How does a binder grip a short stretch of helix where an acid and a base sit side by side among hydrophobic residues? That was the problem posed by this site on an EthD family reductase from Gammaproteobacteria, and the binder was a nanobody (VHH). All structures and outcomes here were computed rather than measured, with each variant judged by how a structure prediction model rated its interface.

Target sequence: MKKLLVLYPRPVDEDGFLTYYREVHLPKALELPGLLSASYSVTNDEGAPFFVYFEAAFRNGPALERAMSSDVGIFLAGDIGNFSPKGAVTVVSDTDILKPLVVTPERLSAGDDNEL

Starting nanobody: EVQLLESGGGLVQPGGSLRLSCAASGFTFSDYAMSWVRQAPGKGPEWVSGIAFLTLTAYYADSVQGRFTISRDNSKNTLYLQMNSLRAEDTAVYYCARLLSGDPDLFRDLDNIDSRGQGTLVTVSS

The two are predicted to dock like this:
């Protein structure tokens, strides 16, 4: 499995970044061909090396290359300047799954935060 | 403007080695898949090798597999072709090419060439 990591430095205008990112950039990212999963994290620590960490998973190297060569992939690469004037760091990695993500909605409805 | 400048060609004996270089300018080199294409005297162009832009995975024509190595240095905007165990049939003008699509399924398609340089002559002769 191949992952694309896109790491965004902290911008001057964090609210402007997140508004555009969530409303314009990320919906387009979900259209990437061959996308198996995607997630992003916003850091709460201003000392962290990056503000936003984006991850996208693909079956293999050729699938990732096809995705980023598509019209969607080309748009996304060119779109970064519209919300991240400092740019982004892009990393491609081989990924082994140690434990698959399983998310149970029970905690959202119960409001209990003392579990592991 | 896109510029691709090949160098490193020359005369070499069978079994010898050469290293070709391609200096790229006028575009963001790291955003593009690249290839080497060759044209022997009196023949049509032939795809030799391609290299992906994200994974850096290398692909080869059957005729050169195991003898040639494609590589790139994105910090120097340079594409390379290391050619070992050269044969008379490797005699050709070698072109550095920028690919329109980075889809590896399209690397062998000569219509996927967006730009190419003027080429460098490789002659393999006794």
């Amino acid at each position: 499995m191949k992952k694309l990591l896109v790491l965004y430095p902290r911008p001057v205008d964090e609210d402007g970044f997140l508004t555009y990112y969530r409303e314009v950039h990320l919906p387009k990212a979900l259209e990437l061909p061959g996308l198996l999963s995607a997630s992003y994290s916003v850091t709460n620590d201003e000392g962290a090396p990056f503000f936003v960490y984006f991850e996208a998973a693909f079956r293999n190297g050729p699938a990732l290359e096809r995705a980023m060569s598509s019209d969607v992939g080309i748009f996304l690469a060119g779109d970064i300047g519209n919300f991240s004037p400092k740019g982004a760091v892009t990393v491609v990695s081989d990924t082994d799954i140690l434990k698959p993500l399983v998310v149970t909605p029970e905690r959202l409805s119960a409001g209990d935060d003392n579990e592991l | 403007e896109v510029q691709l400048l090949e160098s490193g060609g020359g005369l070499v004996q069978p079994g010898g080695s050469l290293r070709l270089s391609c200096a790229a300018s006028g575009f963001t080199f790291s955003d593009y898949a690249m290839s080497w294409v060759r044209q022997a005297p009196g023949k049509g162009p032939e795809w030799v090798s391609g290299i992906a832009f994200l994974t850096l995975t290398a692909y080869y024509a059957d005729s050169v597999q195991g003898r040639f190595t494609i590589s790139r240095d994105n910090s120097k905007n340079t594409l390379y072709l290391q050619m070992n165990s050269l044969r008379a049939e490797d005699t050709a003008v070698y072109y550095c090419a920028r690919l329109l699509s980075g889809d590896p399924d399209l690397f062998r398609d000569l219509d996927n060439i967006d730009s190419r340089g003027q080429g460098t002559l490789v002659t393999v002769s006794s």

Numbering is sequential along each chain and follows no antibody scheme. In the starting model, nanobody residues 52 to 55 (CDR2) gathered around the target's Glu65, while residues 102 to 105 (CDR3) met its Pro62, Glu65, Arg66 and Ser69.

## Trial 1: D103G

The nanobody's Asp103 lay against the target's Arg66 and made a backbone hydrogen bond to Ser69. With glycine there, the design ranked lower than the start. The model could no longer place the nanobody with confidence, perhaps because glycine both removed the side-chain contact and loosened the loop.

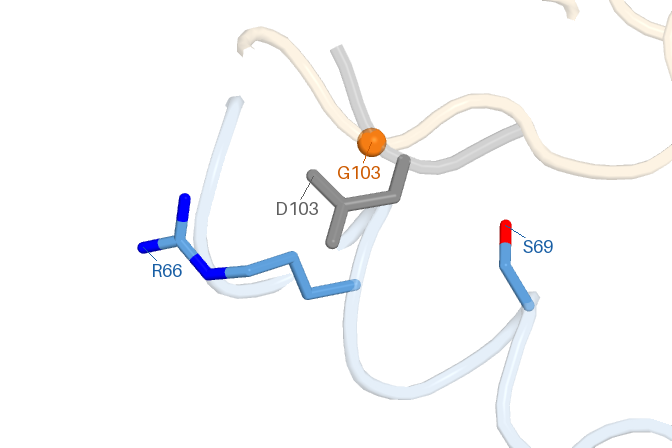
D103G overlaid on the earlier pose near Arg66 and Ser69, with the old side chain in gray, the new residue in orange and target residues in blue. The close-ups each come from a single predicted structure, whose polar contacts are dashed; the text goes by what most predictions agree on, which may be fewer bonds.

## Trial 2: A52K

A52K put a long, positive side chain where the nanobody's alanine had touched the target's Glu65. The change was predicted to be deleterious and was dropped. No reliable pose emerged. Lysine near glutamate looks attractive, but there was probably too little room for it.

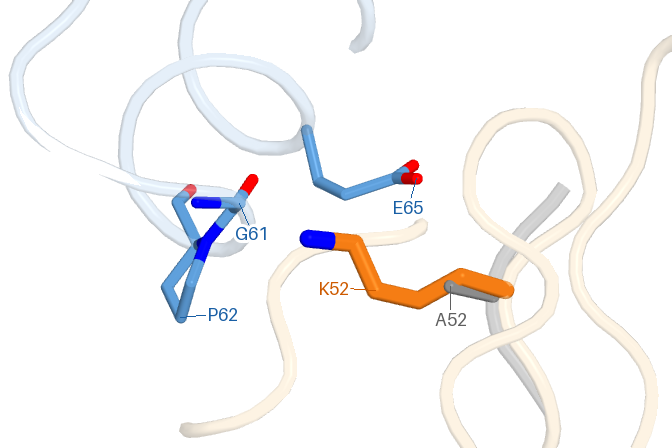
A52K overlaid on the earlier pose, with target Gly61, Pro62 and Glu65.

## Trial 3: L100K

Leu100 in CDR3, which had no consistent contact with the target, became lysine. This variant ranked higher and became the running best. Lys100 made no lasting contact either, so direct contacts did not explain the gain, though an effect on loop shape was possible.

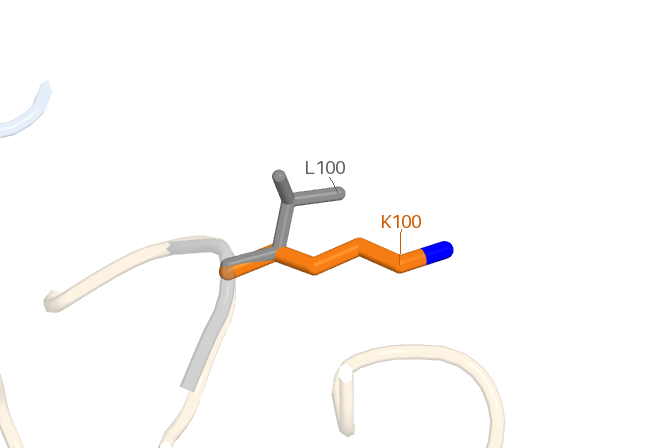
L100K, with no target residue close enough to be drawn.

## Trial 4: D103G with Lys100

In the new running best, the nanobody's Asp103 rested against the target's Arg66 and formed a salt bridge with it. Repeating D103G here was predicted to be strongly deleterious. The pose again became uncertain, and the larger penalty may have reflected the salt bridge that was now at stake.

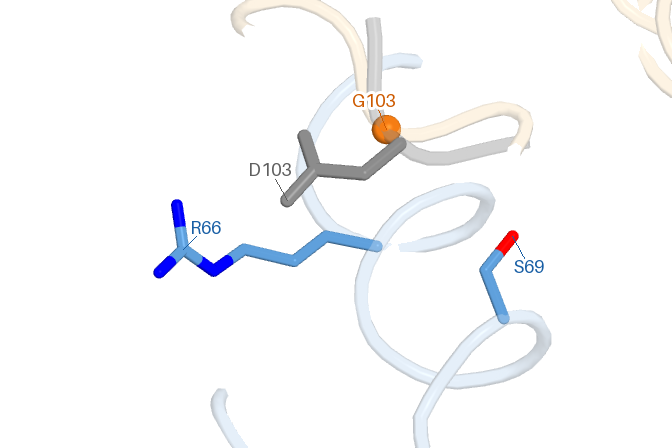
D103G overlaid on the earlier pose, beside target Arg66 and Ser69.

## Trial 5: P104Y

Tyrosine replaced the nanobody's Pro104, which had nestled against the target's Pro62 and Glu65. The design ranked far lower than the running best and had no dependable pose. Proline probably supplied both a compact fit and a stiff bend, which a bulky tyrosine could not reproduce.

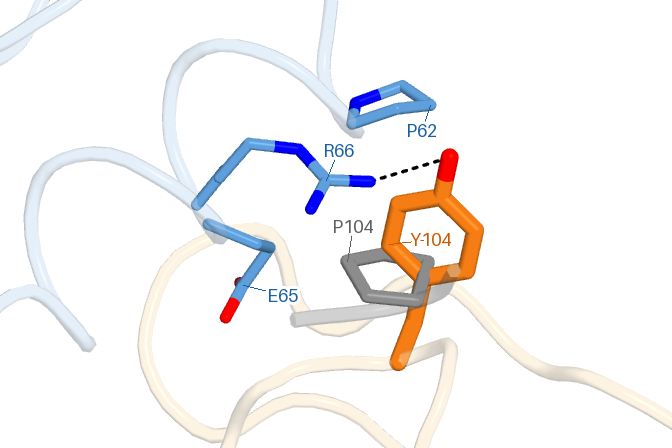
P104Y, with target Pro62, Glu65 and Arg66.

## Trial 6: G102N

G102N added a side chain to the CDR3 glycine that made a backbone hydrogen bond to the target's Ser69. The prediction was strongly deleterious, with no convincing placement of the nanobody. The loop may have needed glycine's small size or its access to unusual backbone angles.

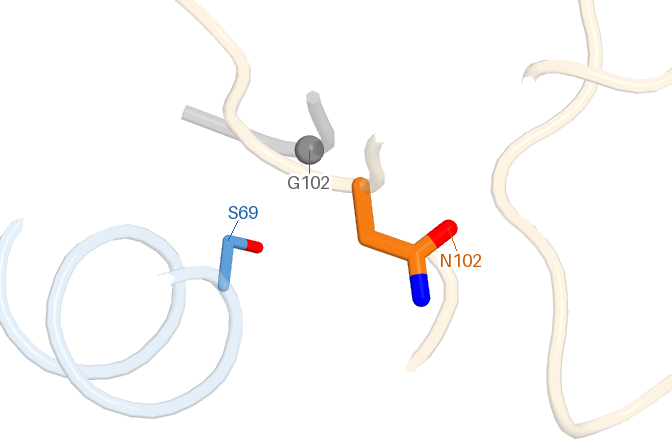
G102N beside target Ser69.

## Trial 7: Y59N

The nanobody's Tyr59, which only grazed the target's Pro62, was changed to asparagine. The variant ranked lower. Asn59 had no consistent target contact, so the ring may have contributed a little at the rim or helped support CDR2.

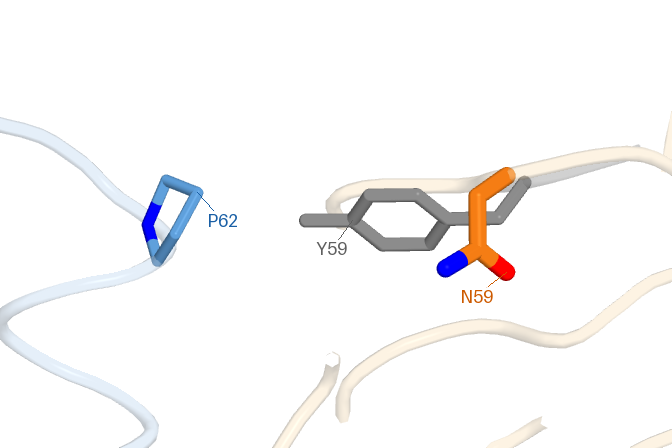
Y59N beside target Pro62.

## Trial 8: T57D

Thr57 in CDR2 had no persistent contact with the target and was replaced by aspartate. This was predicted to be beneficial, and T57D joined L100K in the running best. Asp57 just brushed the target's Gly61, while the nanobody's Leu54 gained a contact with target Leu64. A small resettling of CDR2 could have accounted for the gain.

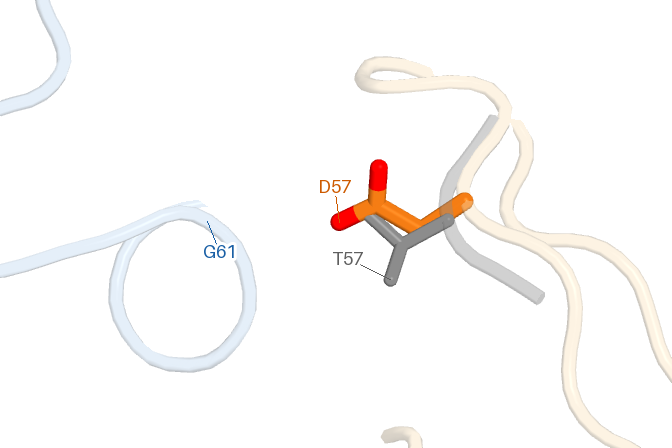
T57D beside target Gly61.

## Trial 9: L54V

L54V shortened a nanobody side chain that sat against the target's Leu64, Glu65 and Met68, at a position with a backbone hydrogen bond to Glu65. It was predicted to be neutral, so leucine stayed. Valine kept those interactions, while nearby the nanobody's Phe53 gained a backbone hydrogen bond to Glu65 and Thr55 lost its packing against that residue. A smaller aliphatic group apparently served about as well.

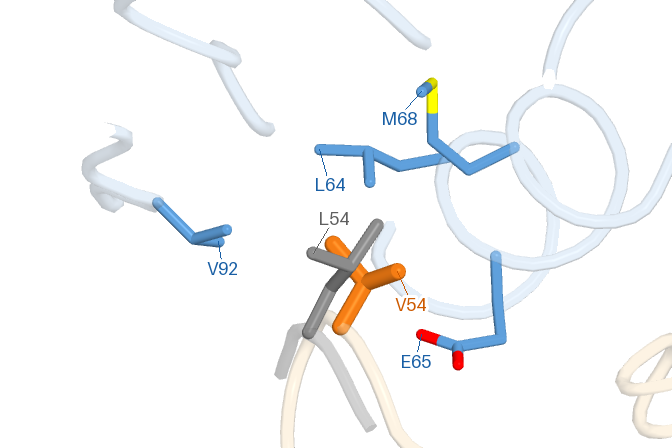
L54V, with target Leu64, Glu65, Met68 and Val92.

## Trial 10: D105Q

The nanobody's Asp105 formed a salt bridge with the target's Arg66. Exchanging it for glutamine gave a design that ranked lower. Gln105 made only glancing contact with the arginine, suggesting that a neutral amide could not stand in for the charge.

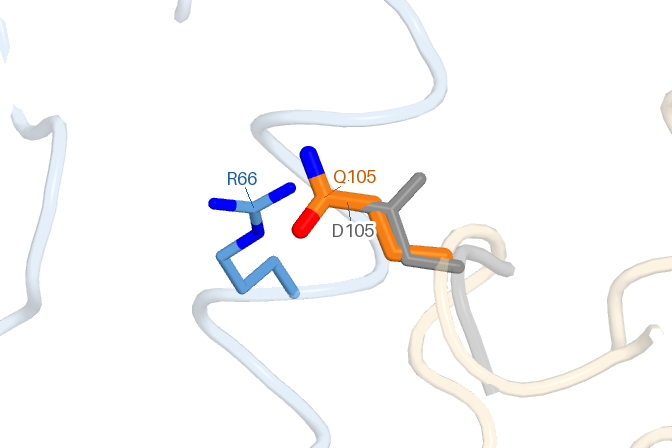
D105Q beside target Arg66.

## Trial 11: F53Y

F53Y added a hydroxyl to the CDR2 ring that leaned on the target's Glu65 and Met68. The variant ranked about level with the running best and was not kept. Tyr53 only skimmed Glu65, Met68 and Ser69, which hinted that close aromatic packing here was worth little.

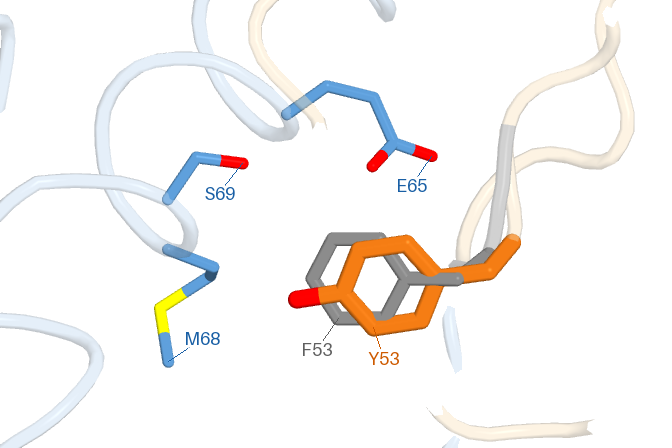
F53Y, with target Glu65, Met68 and Ser69.

## Trial 12: D105M

Methionine was next put in place of Asp105, the nanobody's salt-bridge partner for target Arg66. The change was predicted to be deleterious. Met105 hardly reached the arginine. With polar and hydrophobic replacements both falling short, the lost negative charge was the likeliest common cause.

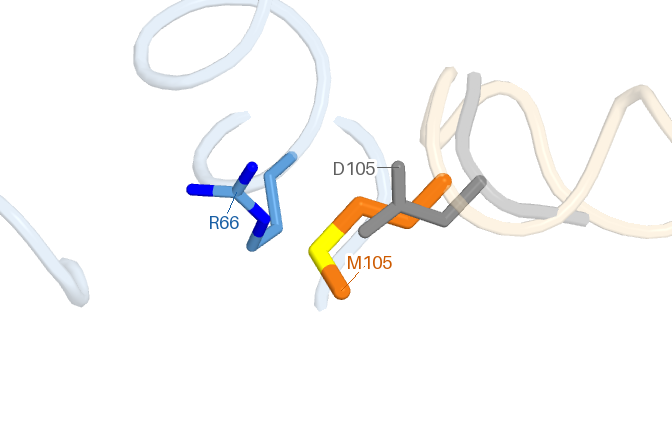
D105M beside target Arg66.

## Trial 13: A52H

A52H swapped the nanobody's methyl group next to target Glu65 for an imidazole ring. This design ranked far lower, and the model found no trustworthy pose. Together with the lysine result, that pointed to a space too tight for large side chains.

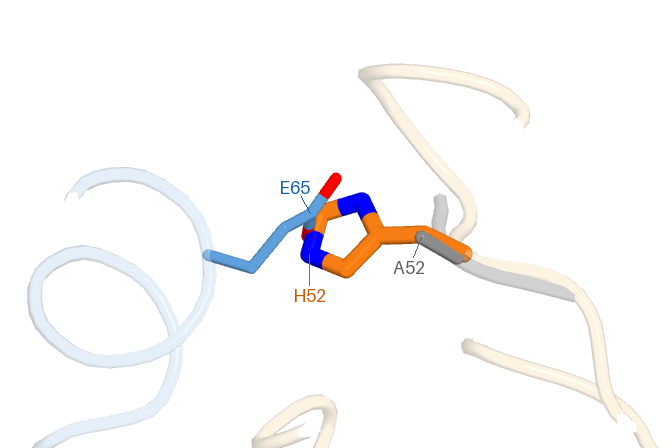
A52H overlaid on the earlier pose, beside target Glu65.

## Trial 14: T55P

The nanobody's Thr55 touched the target's Gly61 and Glu65, and hydrogen bonded to Glu65 through both backbone and side chain. Proline in its place was predicted to be strongly deleterious. The complex lost its well-defined pose. Proline has neither a backbone NH nor a hydroxyl, so it probably broke the hold on the glutamate and may also have distorted the turn.

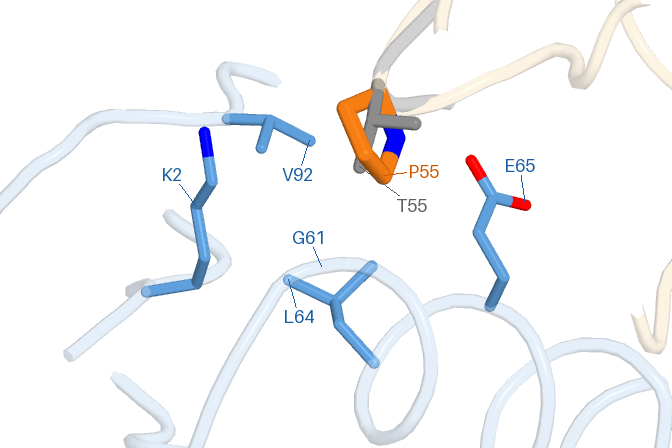
T55P overlaid on the earlier pose, with target residues including Gly61, Leu64 and Glu65.

## Trial 15: L54N

L54N placed an amide where the nanobody's leucine met the target's Leu64, Glu65 and Met68. The result ranked far lower and could not be positioned confidently. Since the smaller valine had been tolerated, the likely problem was polarity against a hydrophobic patch.

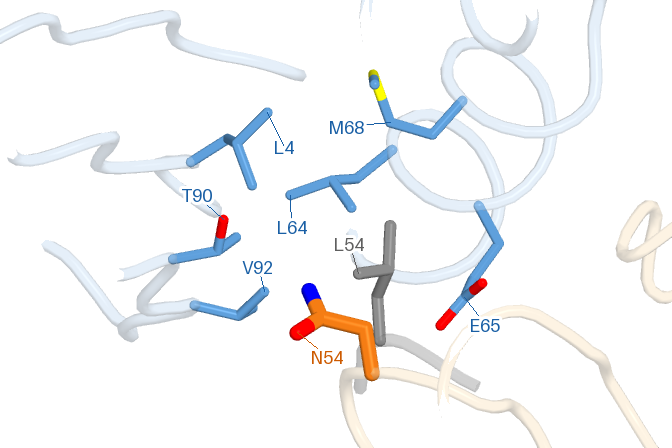
L54N overlaid on the earlier pose, with target residues including Leu64, Glu65, Met68 and Val92.

## Trial 16: F53R

Arginine replaced the nanobody's Phe53, whose ring lay against the target's Glu65 and Met68. The variant ranked higher and became the running best. Arg53 traded that packing for a hydrogen bond to the backbone of Met68. A long, flexible donor plausibly reached a carbonyl that neither phenylalanine nor tyrosine had engaged.

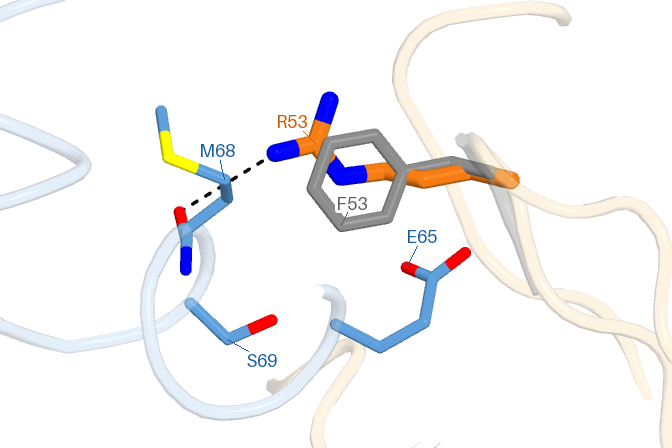
F53R, with target Glu65, Met68 and Ser69.

## The overall best and what the target favored

The best design carried F53R, T57D and L100K. It ranked far higher than the start, and its interface was predicted with confidence.

Final nanobody: EVQLLESGGGLVQPGGSLRLSCAASGFTFSDYAMSWVRQAPGKGPEWVSGIARLTLDAYYADSVQGRFTISRDNSKNTLYLQMNSLRAEDTAVYYCARLKSGDPDLFRDLDNIDSRGQGTLVTVSS

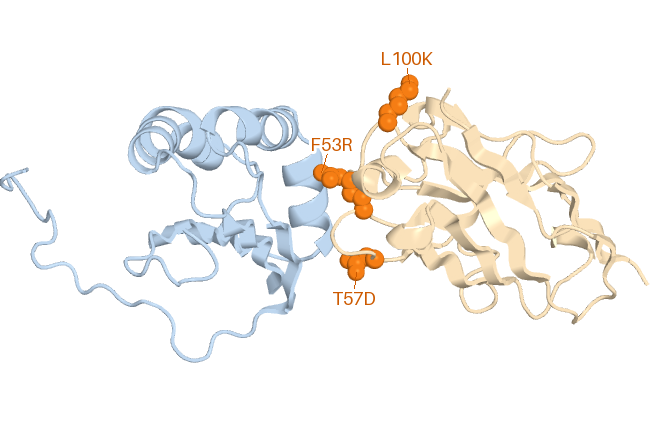
The final complex, with the target in pale blue, the nanobody in pale orange and side chains that differ from the start as orange spheres.

In CDR2, the predictions favored a close fit around the target's Glu65: a small residue at binder position 52, an aliphatic one such as leucine or valine at 54, and threonine's backbone and side-chain donors at 55. Position 53 did best with arginine reaching the target's Met68 backbone.

In CDR3, they favored keeping Gly102 and Pro104 against the helix, with Asp103 and Asp105 pairing with the target's Arg66. Away from the core contacts, the binder's Asp57, Tyr59 and Lys100 were preferred, for less certain reasons. The changes to avoid, by these predictions, were bulk at 52 or 104, a polar residue at 54, proline at 55, an added side chain at 102, and loss of either acid facing Arg66.